Biochemist: The target is the probable inactive leucine-rich repeat receptor kinase XIAO, from Pentapetalae.

Target sequence: MFSGPISRGILALAQLKHLNVSFNQLTAIEVNNYFRSWSPLQVLDAQGNRLHGHLPVKLVNFERLAVINLAYNGLTGRIPMAYGLRLGRPWRILFLDDNFLSGRLPPQFNSSMVRIRGSLANNCLMCPINIPLCRGGQRLALGCISEIDGN

Starting minibinder: NEKRKRELKRMQSKTLTQITINELSIEDLRDEAKKKGEKKLSPETIEIIVKFKKAIEKLEKMYDELDEELEEAD

Co-folded model of the target and the binder:
């Protein structure tokens, strides 16, 4: 059982292609963004943790990242606009479902030409059902009221 | 019903991740050969790629079956 933040040193390791820390008690992801951007990281799976706060914008700096799974956490705020630029370039799998994300989607999520699989369901997003990642719907308004929302 | 749907979604995400890992492994093998200036993949490399492709086919079938089960759970 692992707890605490995922340190930026781990995500910057030159040999790490796949990081699966799903279903632990991790609280944050610290992303090193500048001098160690040559990471071979392809898979980041931290689903089912206690992550909170906002999505890390700097995930877009991992040039080989293809699979992101942050489902079943307590993440809030908007999906960064920069995430839209990574759909299919090179992101192939994006699971952000079952968090408390809010606001509008980056416009690229509405493009039929982008091949991305995953889910944005069960958040508090403005997520039209005709967008494939929005299939499954969003939380009711009451479920989007603050902090210990799963009660 | 909610616990069943969560488990099916978890299985789906694991399946998709493995499909993608296998796809990336094939691409890495092809890219490595290109970096060495090779015009043609070795028989050993081709055998490995075929195994990855067969695994992807099986995983895509599993994904489709899970998707059907999720539709029924709704």
């Amino acid at each position: 059982m692992f707890s605490g933040p995922i340190s930026r040193g781990i995500l910057a390791l030159a040999q790490l292609k796949h990081l699966n820390v799903s279903f632990n008690q991790l609280t944050a992801i610290e992303v090193n963004n500048y001098f160690r951007s040559w990471s071979p990281l392809q898979v980041l799976d931290a689903q089912g943790n206690r992550l909170h706060g906002h999505l890390p914008v700097k995930l877009v700096n991992f040039e080989r990242l293809a699979v992101i799974n942050l489902a079943y956490n307590g993440l809030t705020g908007r999906i960064p606009m920069a995430y839209g630029l990574r759909l299919g370039r090179p992101w192939r799998i994006l699971f952000l479902d079952d968090n408390f994300l809010s606001g509008r989607l980056p416009p690229q999520f509405n493009s039929s030409m982008v091949r991305i699989r995953g889910s944005l369901a069960n958040n508090c997003l403005m997520c039209p059902i005709n967008i494939p990642l929005c299939r499954g719907g969003q939380r009711l308004a009451l479920g989007c009221i603050s902090e210990i929302d799963g009660n | 019903n909610e616990k069943r749907k969560r488990e099916l979604k978890r299985m789906q995400s694991k399946t998709l991740t493995q499909i993608t890992i296998n796809e990336l492994s094939i691409e890495d093998l092809r890219d490595e050969a290109k970096k060495k200036g090779e015009k043609k993949l070795s028989p050993e490399t081709i055998e490995i790629i075929v195994k990855f492709k067969k695994a992807i086919e099986k995983l895509e079938k599993m994904y489709d079956e899970l998707d059907e089960e999720l539709e029924e759970a709704d």

Structural biologist: Every structure and effect on binding described here is computed rather than measured.

Biochemist: What happens in the first trial, with K5R, T20V and D64K?

Structural biologist: The modelled interface improves, making this the incumbent. On the binder's first helix, Val20 keeps threonine's contacts with target Val67 and Arg92 and adds Ile93. Trading a hydroxyl for a methyl plausibly suits that greasy patch. Positions 5 and 64 make no lasting contact either way, though their contribution can't be excluded.

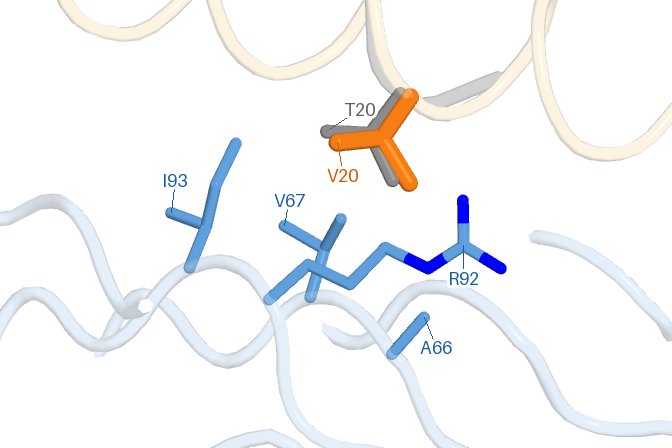
T20V beside target Ala66, Val67, Arg92 and Ile93, with the old side chain gray, the new orange and the target's residues blue. Here and below, any dashes link polar atoms that lie close in one sampled model; the text goes by what most predictions agree on, which may be fewer bonds.

Biochemist: And V20F with E60M?

Structural biologist: That is a far poorer predicted binder, with no reliable placement on the target. Phenylalanine may be too bulky for valine's site, while methionine cannot keep the salt bridge from Glu60, on the binder's second helix, to target Arg117.

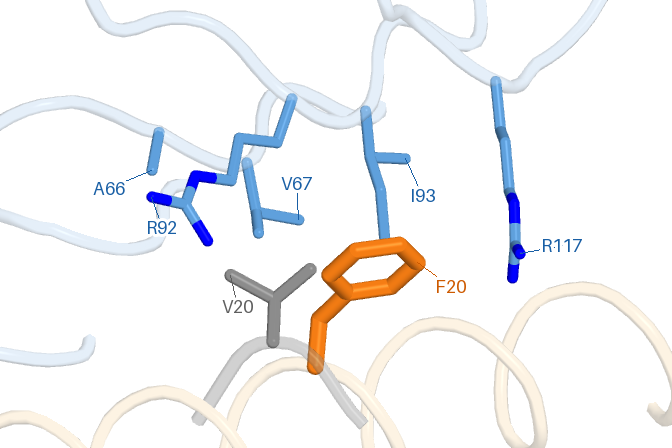
V20F among target Ala66, Val67, Arg92, Ile93 and Arg117.

Biochemist: What about L16Y, T17S and I21L?

Structural biologist: They come out far behind in the prediction. In the incumbent, these first-helix positions cover a largely hydrophobic stretch of the target's strands: Leu16 meets Ile93, Phe95 and Arg117; Thr17 meets Val43 and Val67; Ile21 meets His18 and Val43. Reshaping all three may spoil the fit, but the new arrangement is too uncertain to tell.

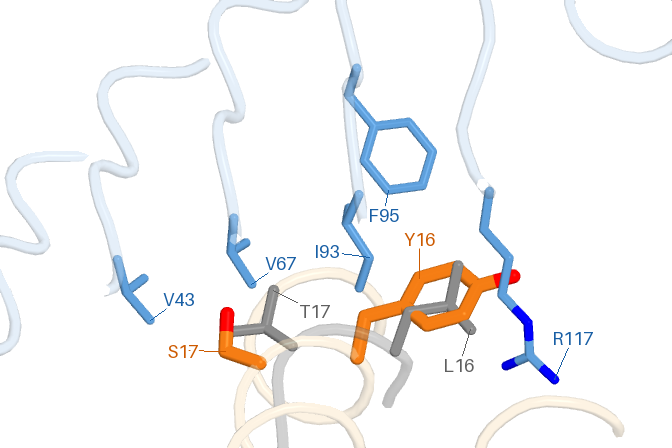
L16Y and T17S with target Val43, Val67, Ile93, Phe95 and Arg117.

Biochemist: How do L16Q, E60Q and E71Q fare?

Structural biologist: They are expected to hurt. The binder's polar Gln16 only grazes the patch leucine covered, and neutralizing Glu60 and Glu71 removes their respective salt bridges to target Arg117 and Arg135. Any of these losses could matter.

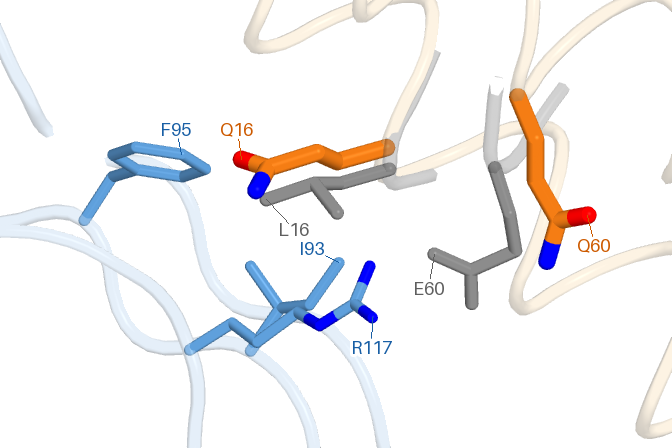
L16Q and E60Q near target Ile93, Phe95 and Arg117.

Biochemist: What do T17D and E72A do?

Structural biologist: The modelled interface deteriorates sharply. Binder Asp17 gains a hydrogen bond to target Asn20, but loses Val67 and sits near the target's Asp45, suggesting charge repulsion. Other packing goes too, including binder Ser13 against target Phe95. Position 72 has no stable contact before or after.

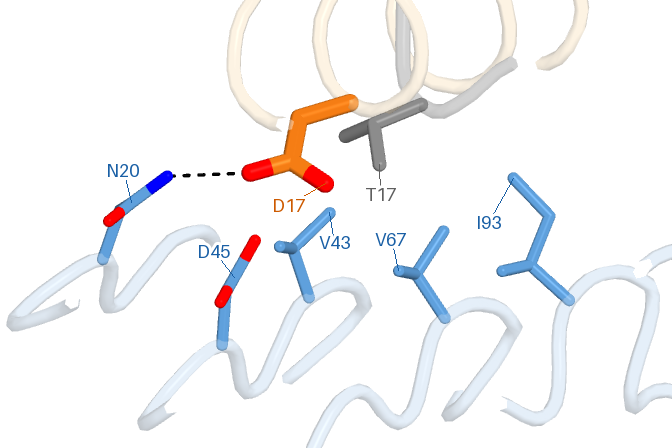
T17D amid target Asn20, Val43, Asp45, Val67 and Ile93.

Biochemist: And the trial with R10Y, L16F and E71D?

Structural biologist: It is predicted to be very harmful. Binder Tyr10 keeps target Phe23 and adds Gln47, but the binder's Phe16 loses target Phe95, and its shorter Asp71 no longer pairs with target Arg135. Leucine's shape and glutamate's reach may both count.

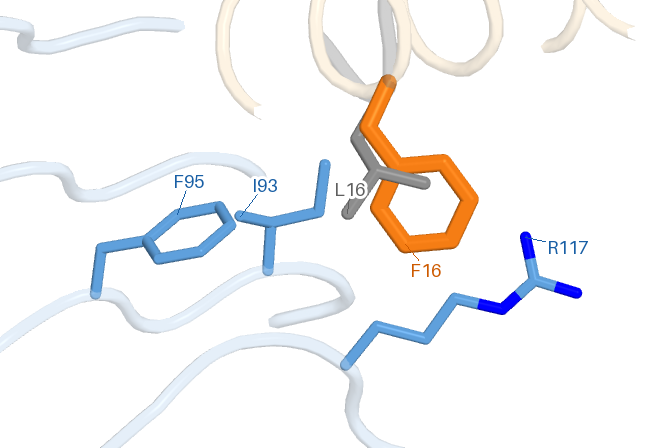
L16F beside target Ile93, Phe95 and Arg117.

Biochemist: What comes of K9L and R10F?

Structural biologist: This pair comes out ahead in the prediction and is carried forward. Binder Phe10 lies against target Phe23 and Gln47, where arginine met only Phe23. Binder Leu9 trades lysine's salt bridge with target Asp98 for glancing contacts, and binder Tyr63 now rests on target Arg117. Aromatic packing is a plausible reason, but neither mutation is tested alone.

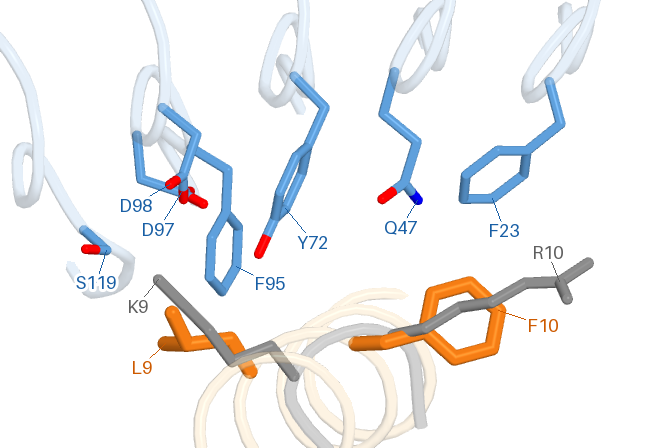
K9L and R10F with target residues including Phe23, Gln47, Asp97 and Asp98.

Biochemist: How about F10L, Q12N and S13A?

Structural biologist: They are expected to hurt badly, and no dependable complex emerges. The binder gives up its ring against target Phe23 and shortens two side chains near target Phe95, although its Gln12 was scarcely in contact. The contacts don't identify a cause.

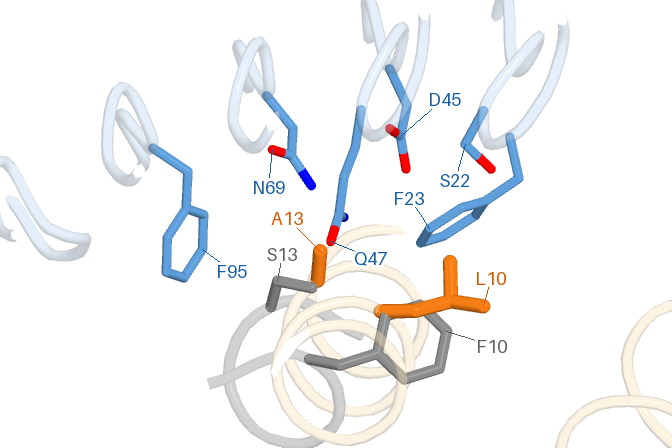
F10L and S13A near target Phe23, Gln47, Asn69 and Phe95.

Biochemist: What follows from D28E, L70Y and D74L?

Structural biologist: A better predicted binder, which becomes the incumbent. Binder Glu28 keeps the salt bridge to target Lys17 and, perhaps through its extra length, hydrogen-bonds to Gln42. On the binder's second helix, Tyr70 packs against target Arg135, which leucine only brushed, while terminal Leu74 surrenders a salt bridge to that arginine. Elsewhere, binder Arg6 pairs with target Asp98, and binder Leu9 settles onto target Asp97 and Ser119. The credit can't be divided.

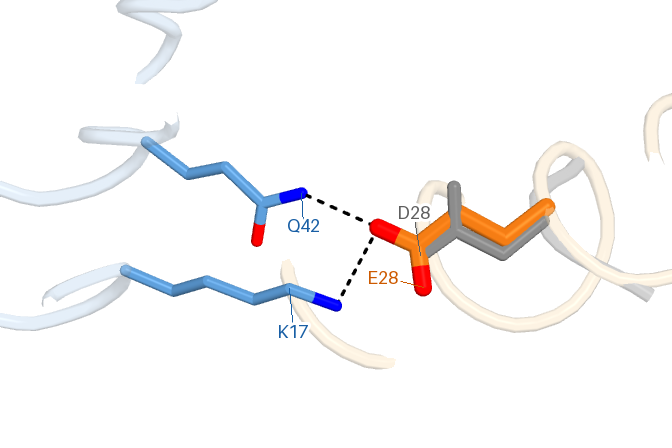
D28E with target Lys17 and Gln42.

Biochemist: And Q12I, L24H and L74K?

Structural biologist: Together they are predicted to be harmful. Binder His24 adds a hydrogen bond to target Gln42, but binder Glu28 loses its own, and Glu27 loses its salt bridge to target Arg92. Histidine may be competing with its neighbors. Position 12 stays marginal, and Lys74 on the binder finds no steady partner.

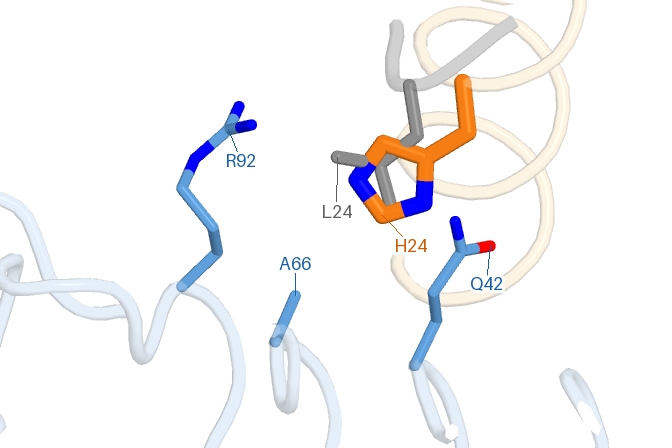
L24H beside target Gln42, Ala66 and Arg92.

Biochemist: What if F10L and S13A come with D67L?

Structural biologist: The prediction is essentially unchanged. Binder Leu10 keeps target Phe23 but loses Gln47; binder Ala13 keeps target Phe95 but lacks serine's hydrogen bond to Asn69; binder Leu67 drops a salt bridge to target Arg135. Those contacts look dispensable here. That casts suspicion on Q12N earlier, though the background differs. The incumbent stays.

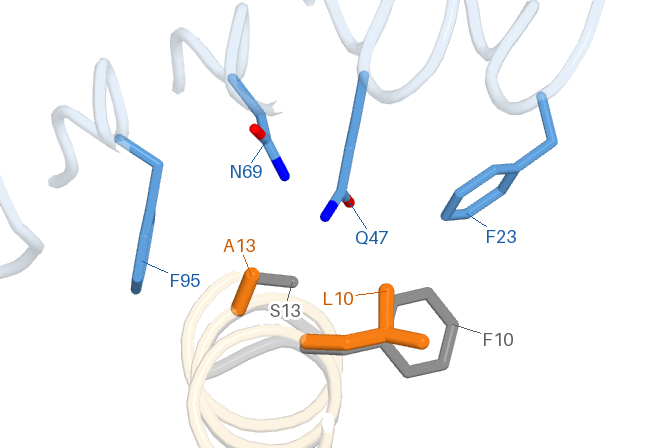
S13A and F10L with target Phe23, Gln47, Asn69 and Phe95.

Biochemist: Where do L9I, S13Y and Y70D land?

Structural biologist: Far behind in the prediction, without a trustworthy binding mode. Binder Ser13 lies against target Asn69 and Phe95, where tyrosine may not fit. The other mutations could also disturb packing on the target's Asp97, Ser119 and Arg135.

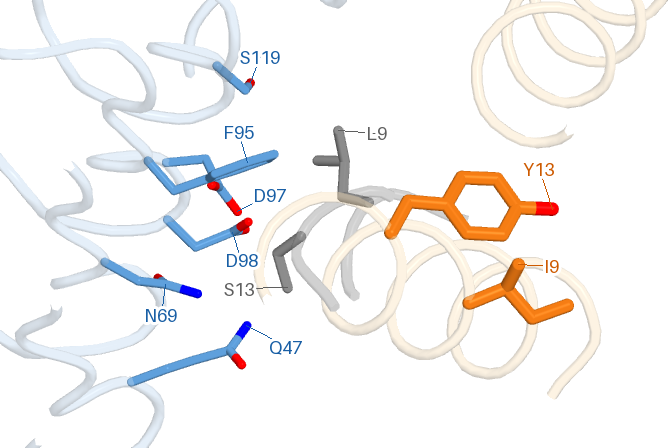
L9I and S13Y laid onto the earlier design's pose, near target Asn69, Phe95, Asp97 and Ser119.

Biochemist: And L9K, K14L and L16R?

Structural biologist: These make a much poorer predicted binder, whose position on the target is unresolved. Leucine cannot replace binder Lys14's salt bridge to target Asp45, and arginine at 16 would bring positive charge into a hydrophobic patch beside target Arg117. Both seem costly, and binder Leu9's packing may go too.

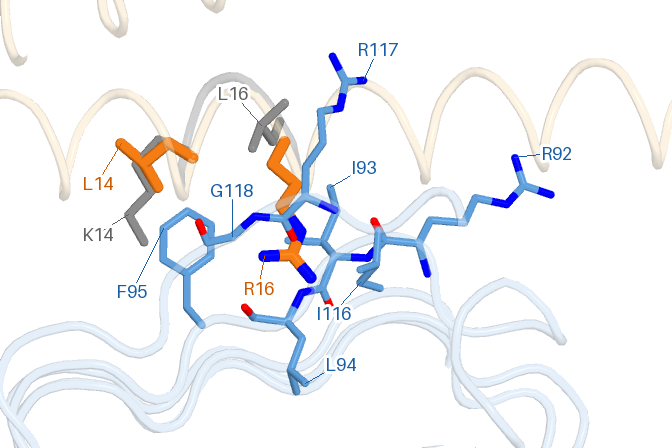
L16R and K14L superimposed on the earlier design's pose, with target residues including Ile93, Phe95 and Arg117.

Biochemist: What is the effect of F10N, E71V and L74V?

Structural biologist: They are predicted to be harmless but no gain, so the incumbent remains. Binder Asn10 swaps ring packing for a hydrogen bond to target Gln47. Binder Val71 loses the salt bridge to target Arg135, while Val74 packs against target Gly136. Gains and losses may cancel.

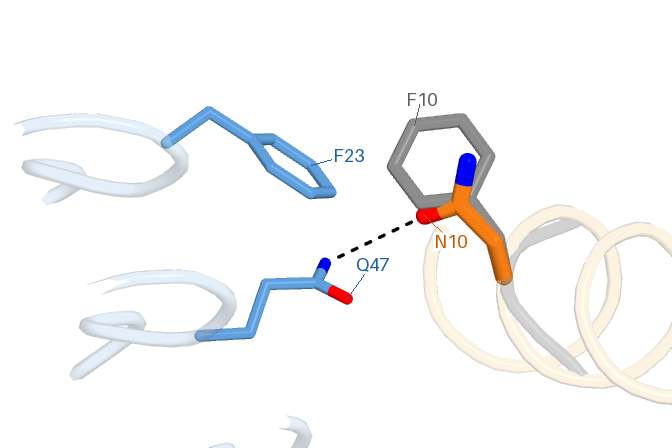
F10N beside target Phe23 and Gln47.

Biochemist: How do R6K, E28Q and Y70I compare?

Structural biologist: The modelled interface deteriorates. Binder Lys6 rests on target Tyr72 instead of pairing with Asp98. Binder Gln28 offers target Lys17 only a hydrogen bond and loses Gln42, and binder Ile70 hardly reaches target Arg135. Lost charge pairing and looser packing could each contribute.

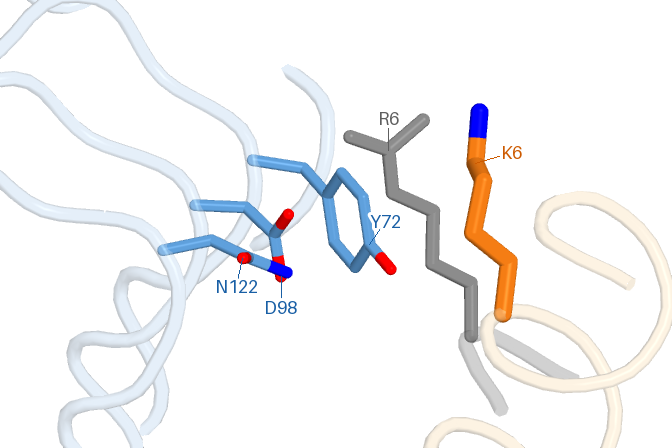
R6K near target Tyr72, Asp98 and Asn122.

Biochemist: What about V20G, D67N and E71Y?

Structural biologist: That combination is expected to hurt. Lacking a side chain, binder Gly20 only skims target Val67, Arg92 and Ile93, and it may loosen the helix. Positions 67 and 71 both lose salt bridges to target Arg135, although the new tyrosine packs against it.

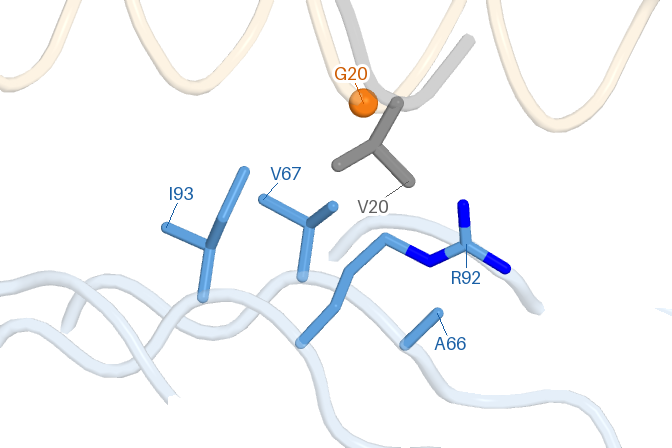
V20G with target Ala66, Val67, Arg92 and Ile93.

Biochemist: Which design is best overall?

Structural biologist: The incumbent from the ninth trial, carrying K5R, K9L, R10F, T20V, D28E, D64K, L70Y and D74L. It comes out far ahead of the start in the prediction, with a confidently modelled interface.

Final sequence: NEKRRRELLFMQSKTLTQIVINELSIEELRDEAKKKGEKKLSPETIEIIVKFKKAIEKLEKMYKELDEEYEEAL

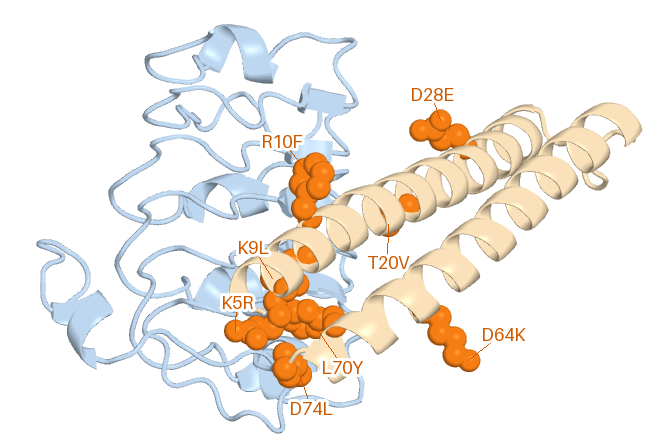
The final complex, with the target pale blue, the binder pale orange and side chains that differ from the start as orange spheres.

Biochemist: So what does this target want from a binder?

Structural biologist: The mutations came in groups, so individual preferences are inferred. The predictions favor a first helix with modestly sized, mostly hydrophobic side chains, Leu16, Thr17, Val20 and Ile21, across the target's Val43, Val67, Ile93 and Phe95. They favor a small residue at binder position 13 and leucines at 9 and 24. Phenylalanine at 10 suits target Phe23, though leucine and asparagine can be tolerated.

Around that core, they favor complementary charges, binder to target: Arg6 to Asp98, Lys14 to Asp45, Glu23 and Glu27 to Arg92, Glu28 to Lys17, and Glu60 to Arg117. Target Arg135 takes the binder's Tyr70, Asp67 and Glu71, although either acid alone seems expendable.

The predictions argue against aromatic bulk at binder positions 13, 16 and 20, polar or charged residues at 16, glycine at 20, an acid at 17 beside target Asp45, and stripping away several salt bridges at once.